Designing a minibinder against a bacterial DUF5655 domain-containing protein

Target sequence: MDINSFLNELLHELSQLDFIDRVDFHLEIITIKGRVFLKKELYFLEIYYNEQTGTTAFALIENRKRIWGIDYDNVKEWHEHPIENPEIHKAITNKSISEVLKELQKIYDSL

Starting 64-residue binder: QKRLYLQVFFDRNAKSGDSTSITVYVREEADEDEEEEEEFEFFFALNPENIEELFKFLTELRQQ

In silico complex, binder last:
């Protein structure tokens, strides 16, 4: 997926969540690095995407620590850092942006 | 190399239609030390055609 298509899908899905204040992006040639600011100000979601490798990361940050995440890379493929133990890599199936953000909603509601 | 910084705001009260409106601020970031260039502001309906036009602009901006 190219950066254009990734950003379009991401913005569309973020626009449907009522707990998002704003999103900031740094765009380079083949990468997107984003930060999603949430209404609960202690937390934000970091996003990374590389269109060349397909590397994808979603990380919920509390006080400089990732407390949850869903990632793809060519080595581990899709995996989760579950909120119960963020240090582990739990193998998961392929996730769409929509699926990742639905999980974020569930976590956010319990924070 | 040119990095672009975008800030995107969603119109929270646009629920009466099927389309969401967004405001996008775009800045070109030089190296870290403050040489931010001109800021551009866009306001549009969030759809594939408008996003494609935004990216066309960003591509041209990065080539300058």
């Amino acid at each position: 997926m190219d950066i254009n298509s990734f950003l379009n899908e991401l913005l569309h899905e973020l626009s449907q969540l009522d707990f998002i204040d704003r999103v900031d992006f740094h765009l380079e040639i083949i990468t997107i690095k984003g930060r999603v600011f949430l209404k609960k100000e202690l937390y934000f979601l970091e996003i990374y995407y590389n269109e060349q490798t397909g590397t994808t990361a979603f990380a919920l940050i509390e006080n400089r620590k990732r407390i949850w995440g869903i990632d793809y890379d060519n080595v581990k493929e899709w995996h989760e850092h579950p909120i119960e133990n963020p240090e582990i890599h739990k193998a998961i199936t392929n996730k769409s942006i929509s699926e990742v953000l639905k999980e974020l909603q569930k976590i956010y509601d319990s924070l | 190399q040119k990095r672009l910084y975008l800030q995107v705001f969603f119109d929270r009260n646009a629920k009466s239609g099927d389309s969401t409106s967004i405001t996008v601020y775009v800045r070109e970031e030089a190296d870290e030390d403050e040489e931010e260039e001109e800021e551009f502001e866009f306001f549009f309906a969030l759809n594939p055609e408008n996003i494609e036009e935004l990216f066309k602009f960003l591509t041209e901006l990065r080539q300058q």

All structures here are predictions, and each outcome is judged from the computed interface rather than measured.

1. The first variant changes the binder's threonine 23 to alanine, phenylalanine 43 to leucine and isoleucine 51 to leucine. It ranks lower than the starting design, which remains the parent. Ile51, in the binder's helix, rests against target Asn8, whereas Leu51 only grazes Asn8 and His12. Strand positions 23 and 43 have no steady target contact, but smaller side chains there may weaken the binder's own fold.

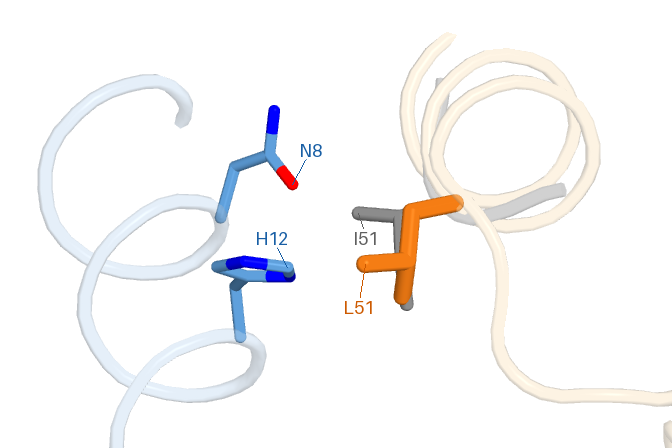
Isoleucine 51 to leucine near target Asn8 and His12, with the old binder laid onto the new pose, the old side chain gray, the new one orange and target residues blue. Throughout, dashed lines are the polar contacts of just the one model drawn; the text counts only contacts that most of the models share.

2. Leucine 4 goes to isoleucine, leucine 46 to alanine and isoleucine 51 to threonine. The modelled interface deteriorates. Ile4, in the binder's first strand, keeps the backbone hydrogen bond to target Leu27 and adds packing there, while Thr51 trades packing for a hydrogen bond to target Asn8. Ala46, in a loop, no longer reaches target Leu11. The lost hydrophobic contact may outweigh the gains.

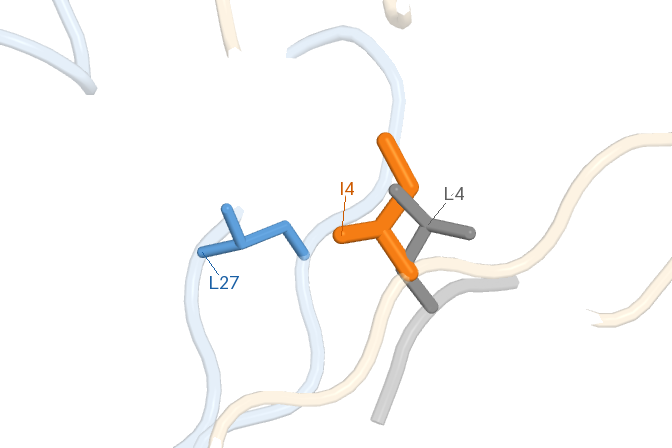
Leucine 4 to isoleucine beside target Leu27.

3. Changing leucine 46 to isoleucine and isoleucine 51 to leucine makes the modelled interaction stronger, and this variant becomes the parent. Residue 46 moves from target Leu11 to Ser15, Leu51 lies against target Asn8, and binder Thr20 gains a hydrogen bond to the Ser15 backbone. Both side chains keep their size but branch differently, which may fit the target's helix better. Leu51 also appeared in variant 1, so it does not ensure a gain by itself.

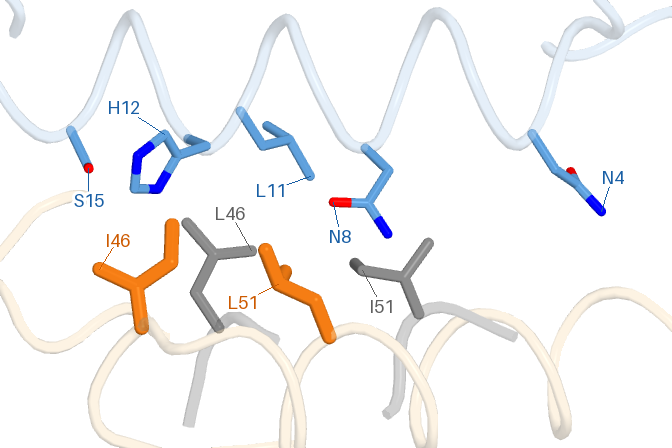
Leucine 46 to isoleucine and isoleucine 51 to leucine, with target Asn8, Leu11, His12 and Ser15.

4. With valine 8 to threonine, phenylalanine 10 to leucine and glutamate 29 to lysine, the design ranks far lower. The model cannot place it reliably, so only the parent's contacts offer clues. There, Val8 meets target Leu11, Phe10 covers target Leu14, Ser15, Ile20 and Val23, and Glu29 hydrogen-bonds to target His26. Adding a hydroxyl and removing a ring probably both suit this largely nonpolar surface poorly.

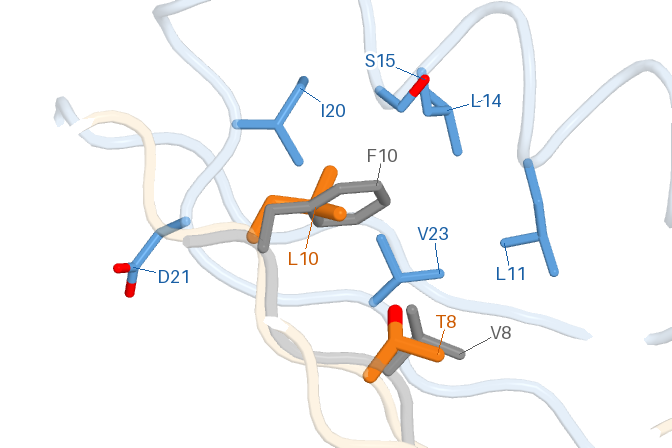
Phenylalanine 10 to leucine and valine 8 to threonine, with target Leu11, Leu14, Ile20 and Val23.

5. This variant combines leucine 4 to isoleucine, leucine 51 to methionine and arginine 62 to valine. The modelled interface deteriorates sharply. Ile4 preserves the contacts with target Leu27, and Met51 adds one with target Leu11. However, Arg62 in the binder's helix hydrogen-bonds to the backbone of target Glu28 and Ile29, which a short, nonpolar valine side chain cannot do. That loss is a plausible cause, although binder Tyr5 also lets go of target Asp24.

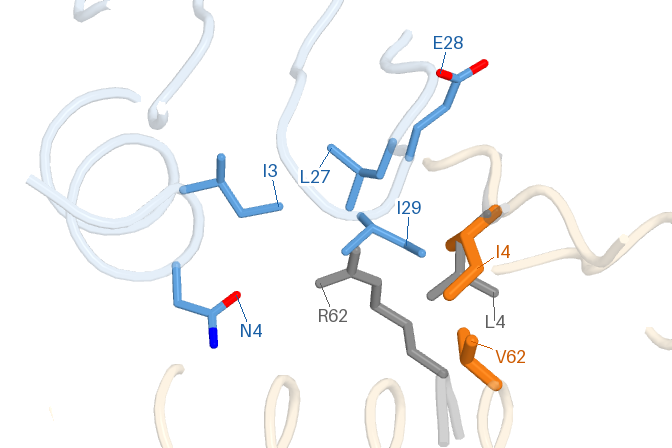
Leucine 4 to isoleucine and arginine 62 to valine, with target Leu27, Glu28 and Ile29.

6. Tyrosine 5 to histidine, glutamine 7 to asparagine and phenylalanine 10 to methionine together leave the design less likely to bind, by the model. His5 retains the contacts with target Asp24 and His26, and Asn7 adds a hydrogen bond to Asp24. Met10 loses target Val23, and binder Arg12 loses its bond to the target's Ile20 backbone. A flexible chain may fill this site less well than a broad ring.

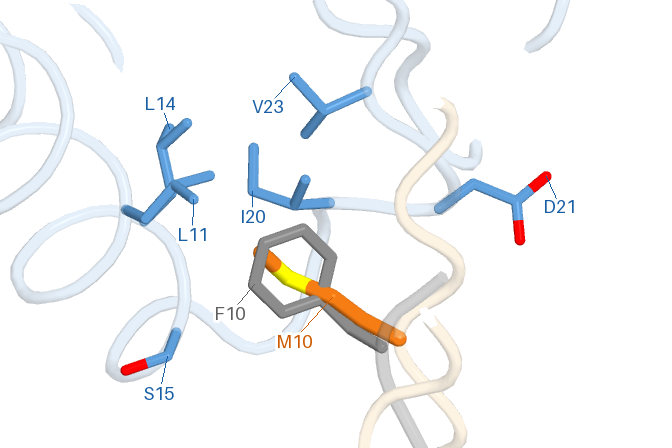
Phenylalanine 10 to methionine among target Leu14, Ser15, Ile20 and Val23.

7. Glutamine 7 becomes glutamate and phenylalanine 10 becomes leucine. The modelled interaction gets much weaker. Gln7 only brushes the target's strand, but Glu7 puts a negative charge close to target Asp24. Leu10 keeps the backbone bond to target Asp21 while losing Leu14 and Val23. Repulsion and reduced packing could both contribute.

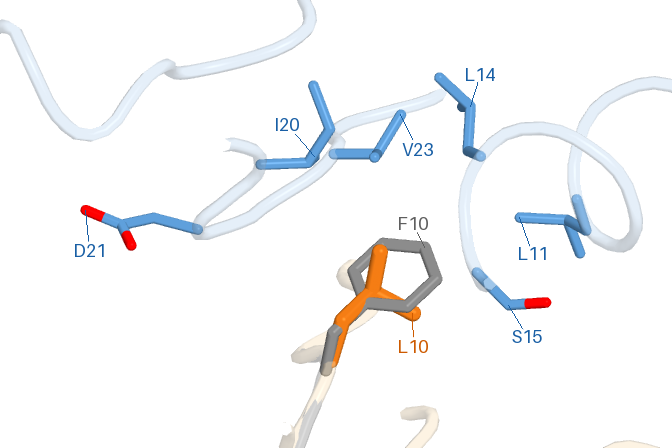
Phenylalanine 10 to leucine among target Leu14, Ser15, Ile20 and Val23.

8. Changing leucine 6 to tryptophan and arginine 12 to tyrosine is expected to hurt greatly, and no dependable binding arrangement emerges. In the parent, Leu6 pairs with the backbone of target Phe25 and sits against Leu27, where tryptophan may be too bulky. Arg12 hydrogen-bonds to the backbone of target Leu14, Leu17 and Ile20, a network that tyrosine's single hydroxyl is unlikely to replace.

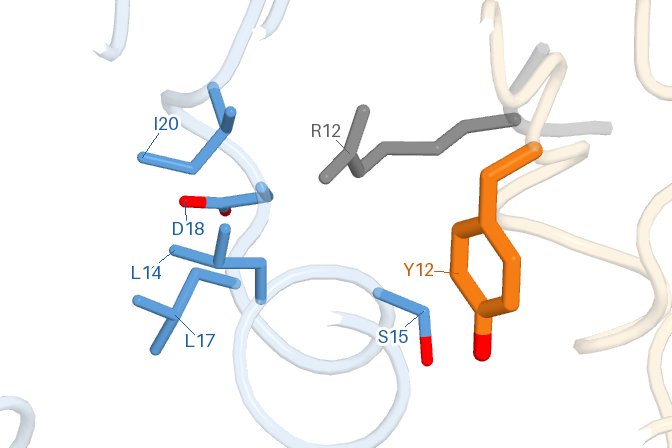
Arginine 12 to tyrosine near target Leu14, Leu17, Asp18 and Ile20, with the variant laid onto the parent's pose.

9. Leucine 6 goes to alanine, phenylalanine 10 to leucine and phenylalanine 55 to methionine. The variant ranks far lower, and its position on the target is uncertain. All three changes shrink hydrophobic side chains at the interface, including Phe55, which spans target Asn4, Leu7, Asn8 and Leu11 from the binder's helix. Together they may leave too little surface buried.

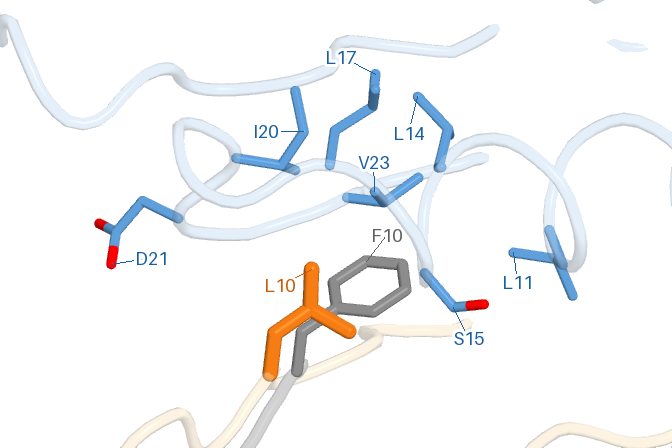
Phenylalanine 10 to leucine, with target Leu11, Leu14, Ile20 and Val23.

10. With arginine 3 to asparagine, leucine 54 to phenylalanine and phenylalanine 55 to isoleucine, the modelled interface improves, giving a new parent. Asn3, in a loop, stays against target Glu28. Ile55 keeps target Asn4, Leu7 and Asn8 but gives up Leu11, which Phe54 now reaches as Leu54 did not. Binder Leu51 also gains Leu11, and Leu6 and Val8 gain target Phe25. Moving the ring one position along the helix may let the hydrophobic faces fit more closely, though no change is tested alone.

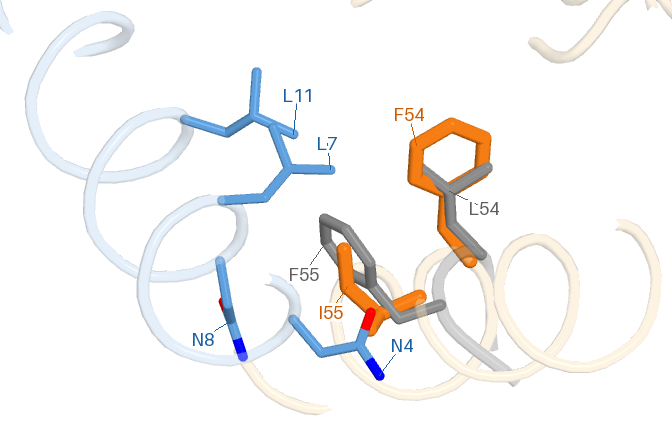
Phenylalanine 55 to isoleucine and leucine 54 to phenylalanine, with target Asn4, Leu7, Asn8 and Leu11.

11. Leucine 4 to phenylalanine and tyrosine 5 to leucine leave the ranking essentially unchanged, and the parent is kept. Phe4 makes the same backbone bond to target Leu27, and Leu5 lies against target His26 as tyrosine did. Backbone pairing uses no side-chain atoms, which may explain some of this tolerance.

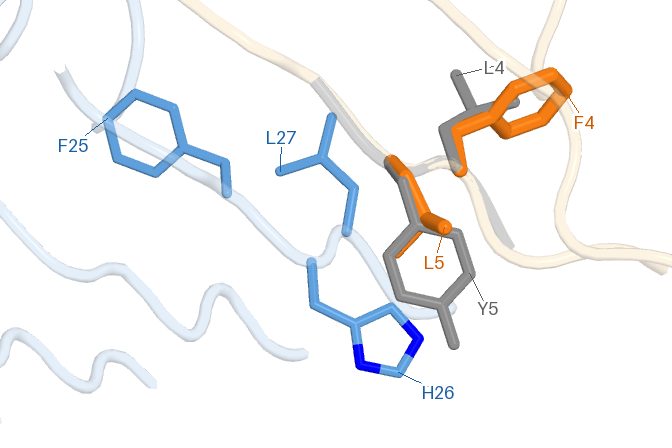
Leucine 4 to phenylalanine and tyrosine 5 to leucine, with target Phe25, His26 and Leu27.

12. Phenylalanine 10 becomes histidine, glutamate 29 arginine and isoleucine 46 valine. By the model, this variant is far less likely to bind, and it has no trustworthy pose. Histidine offers a smaller, polar ring where Phe10 meets target Leu14 and Ile20, making it a likely culprit. The charge reversal near target His26 and the shorter side chain by Ser15 cannot be excluded.

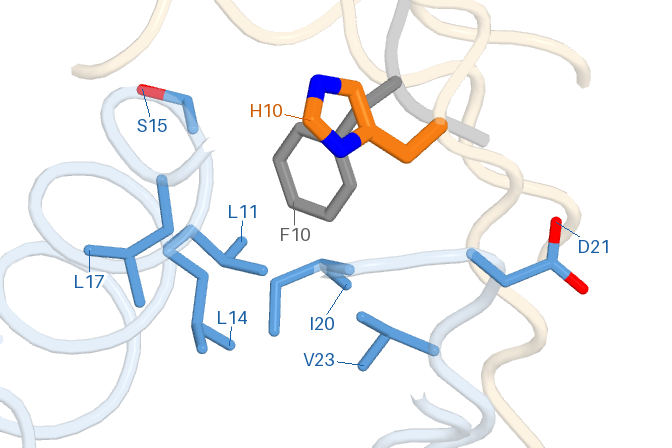
Phenylalanine 10 to histidine, with target Leu14, Ser15 and Ile20.

13. After leucine 4 changes to arginine and leucine 58 to threonine, the modelled interaction gets much weaker. The binder shifts: Arg4 loses the backbone bond to target Leu27, and binder Leu6 pairs with Leu27 instead of Phe25. Thr58, in the helix, loses leucine's light contact with target Leu7 and Leu27. Two polar replacements beside this hydrophobic patch may let the strand slip out of register.

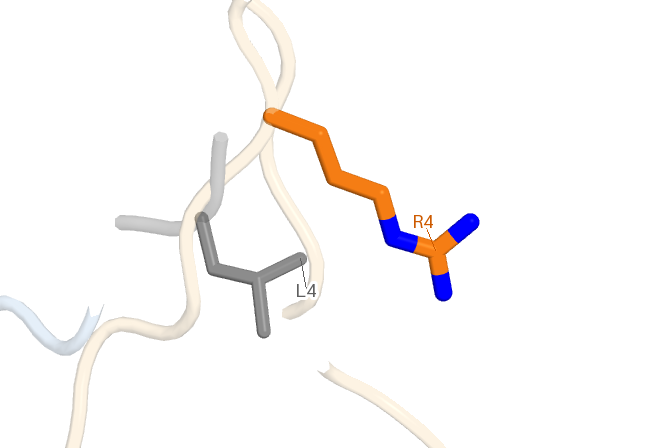
Leucine 4 to arginine, with the old binder laid onto the new pose and no target residue close enough to draw.

14. Glutamine 1 to histidine, leucine 4 to valine and phenylalanine 10 to isoleucine rank far lower together. His1 loses target Ile29, while Val4 keeps the bond to target Leu27. Ile10 only skims target Leu14, Ser15 and Asp21, and binder Val8 loses its packing against target Val23 and Phe25. Isoleucine is hydrophobic, but apparently lacks the ring's reach.

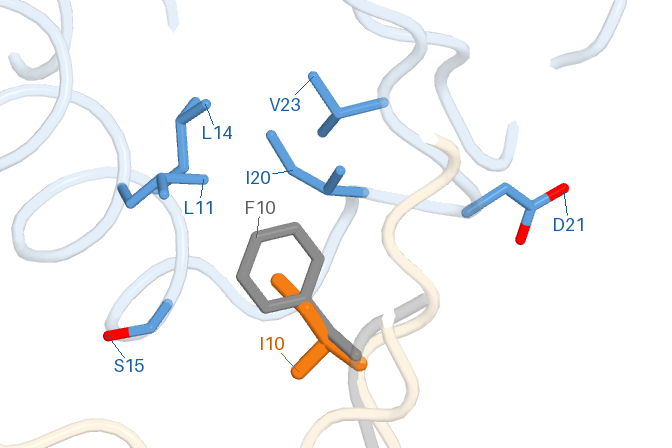
Phenylalanine 10 to isoleucine near target Leu14, Ser15, Ile20 and Asp21.

15. The changes are phenylalanine 10 to proline, serine 21 to alanine and asparagine 50 to glycine. The modelled interface deteriorates severely. Pro10 retains target Ile20 but loses Leu14 and Ser15, and proline generally fits strands poorly. Binder positions 21 and 50 make no lasting target contact, though glycine could loosen the helix.

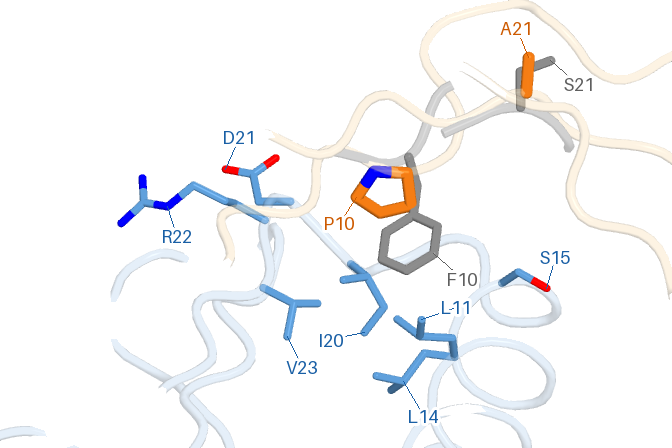
Phenylalanine 10 to proline and serine 21 to alanine, with target Leu14, Ser15 and Ile20.

16. Changing valine 8 to leucine, leucine 51 to glutamine and phenylalanine 54 to tryptophan makes binding much less likely, by the model, which finds no convincing placement. All three parent residues touch target Leu11, and Val8 also fits against Val23 and Phe25. Two larger side chains and a polar amide may crowd this cluster and spoil its hydrophobic character.

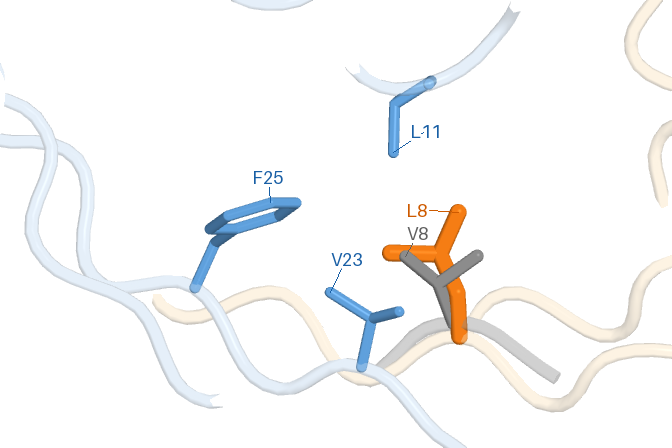
Valine 8 to leucine, with target Leu11, Val23 and Phe25.

17. Serine 19 to valine, isoleucine 22 to leucine and glutamate 34 to proline are together expected to help, and this variant becomes the parent. Val19, in a loop, settles against target Ser15, where serine had no steady contact. Binder Phe10 gains a backbone bond to target Asp21 and packing against Arg22. Leu22 and Pro34 make no steady target contact, so any contribution from them is presumably through the binder's fold.

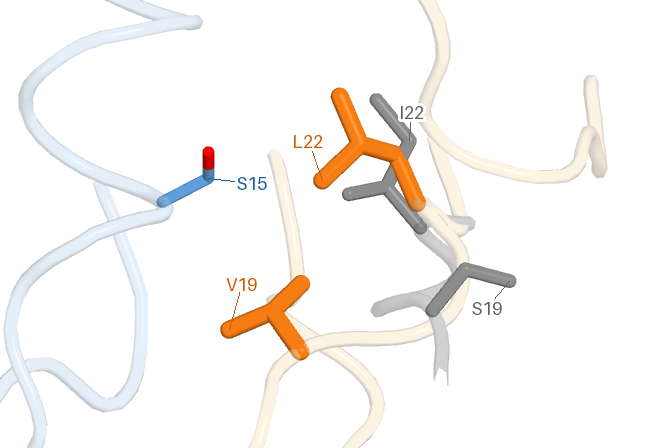
Serine 19 to valine and isoleucine 22 to leucine, with target Ser15 and the old binder laid onto the new pose.

18. Glutamine 1 goes to glycine, phenylalanine 10 to proline and isoleucine 46 to glutamate. The design ranks far lower. Gly1 loses target Ile29, and Pro10 keeps only target Ile20; lacking an amide hydrogen, proline cannot donate a backbone bond to Asp21. Glu46 gains a hydrogen bond to target Gln16, which seems too little to compensate.

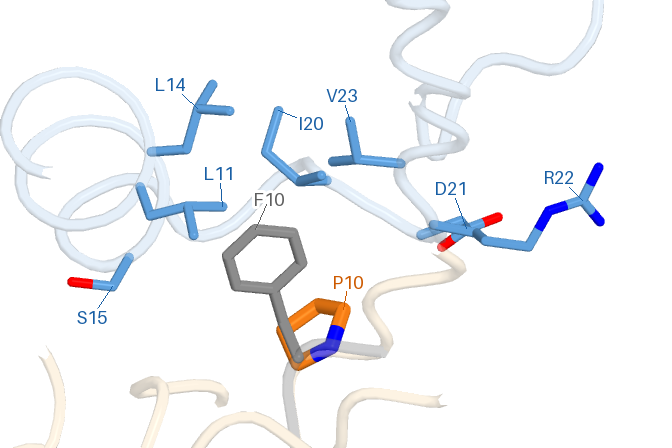
Phenylalanine 10 to proline, with target Leu14, Ile20, Asp21, Arg22 and Val23.

The best design is variant 17, which also carries the changes from variants 3 and 10. It ranks far higher than the starting design, and its interface is predicted with confidence.

Final sequence: QKNLYLQVFFDRNAKSGDVTSLTVYVREEADEDPEEEEEFEFFFAINPENLEEFIKFLTELRQQ

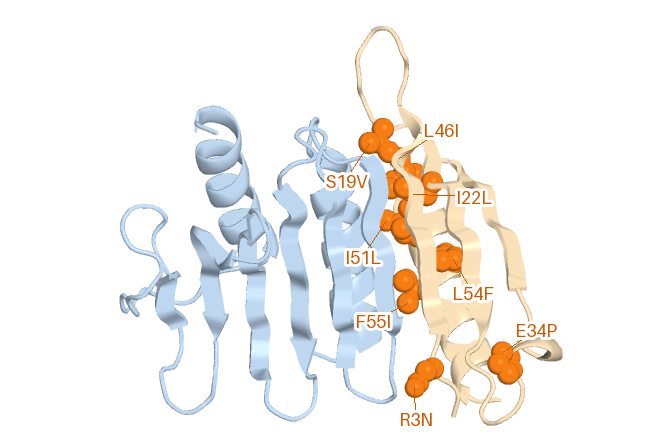
The final complex, with the target pale blue, the binder pale orange and side chains that differ from the start as orange spheres.

For this target, the predictions favor a strand whose binder positions 4, 6, 8 and 10 pair with the backbone of target Leu27, Phe25, Val23 and Asp21. They favor a hydrophobic residue at 4, leucine at 6, compact valine at 8 and especially phenylalanine at 10. Every variant replacing Phe10 ranks lower, although each carries other changes too. At either end of the interface, binder Arg12 and Arg62 supply long side chains that hydrogen-bond to the target's backbone.

Against the target's helix, the favored binder residues are nonpolar: Val19 by Ser15, Leu51 by Leu11 and His12, and Ile55 by Asn4, Leu7 and Asn8, with Ile46 and Phe54 alongside. The predictions argue against polar or oversized residues around target Leu11 and Leu27, negative charge beside target Asp24, proline at binder position 10, and giving up hydrophobic packing for a lone hydrogen bond.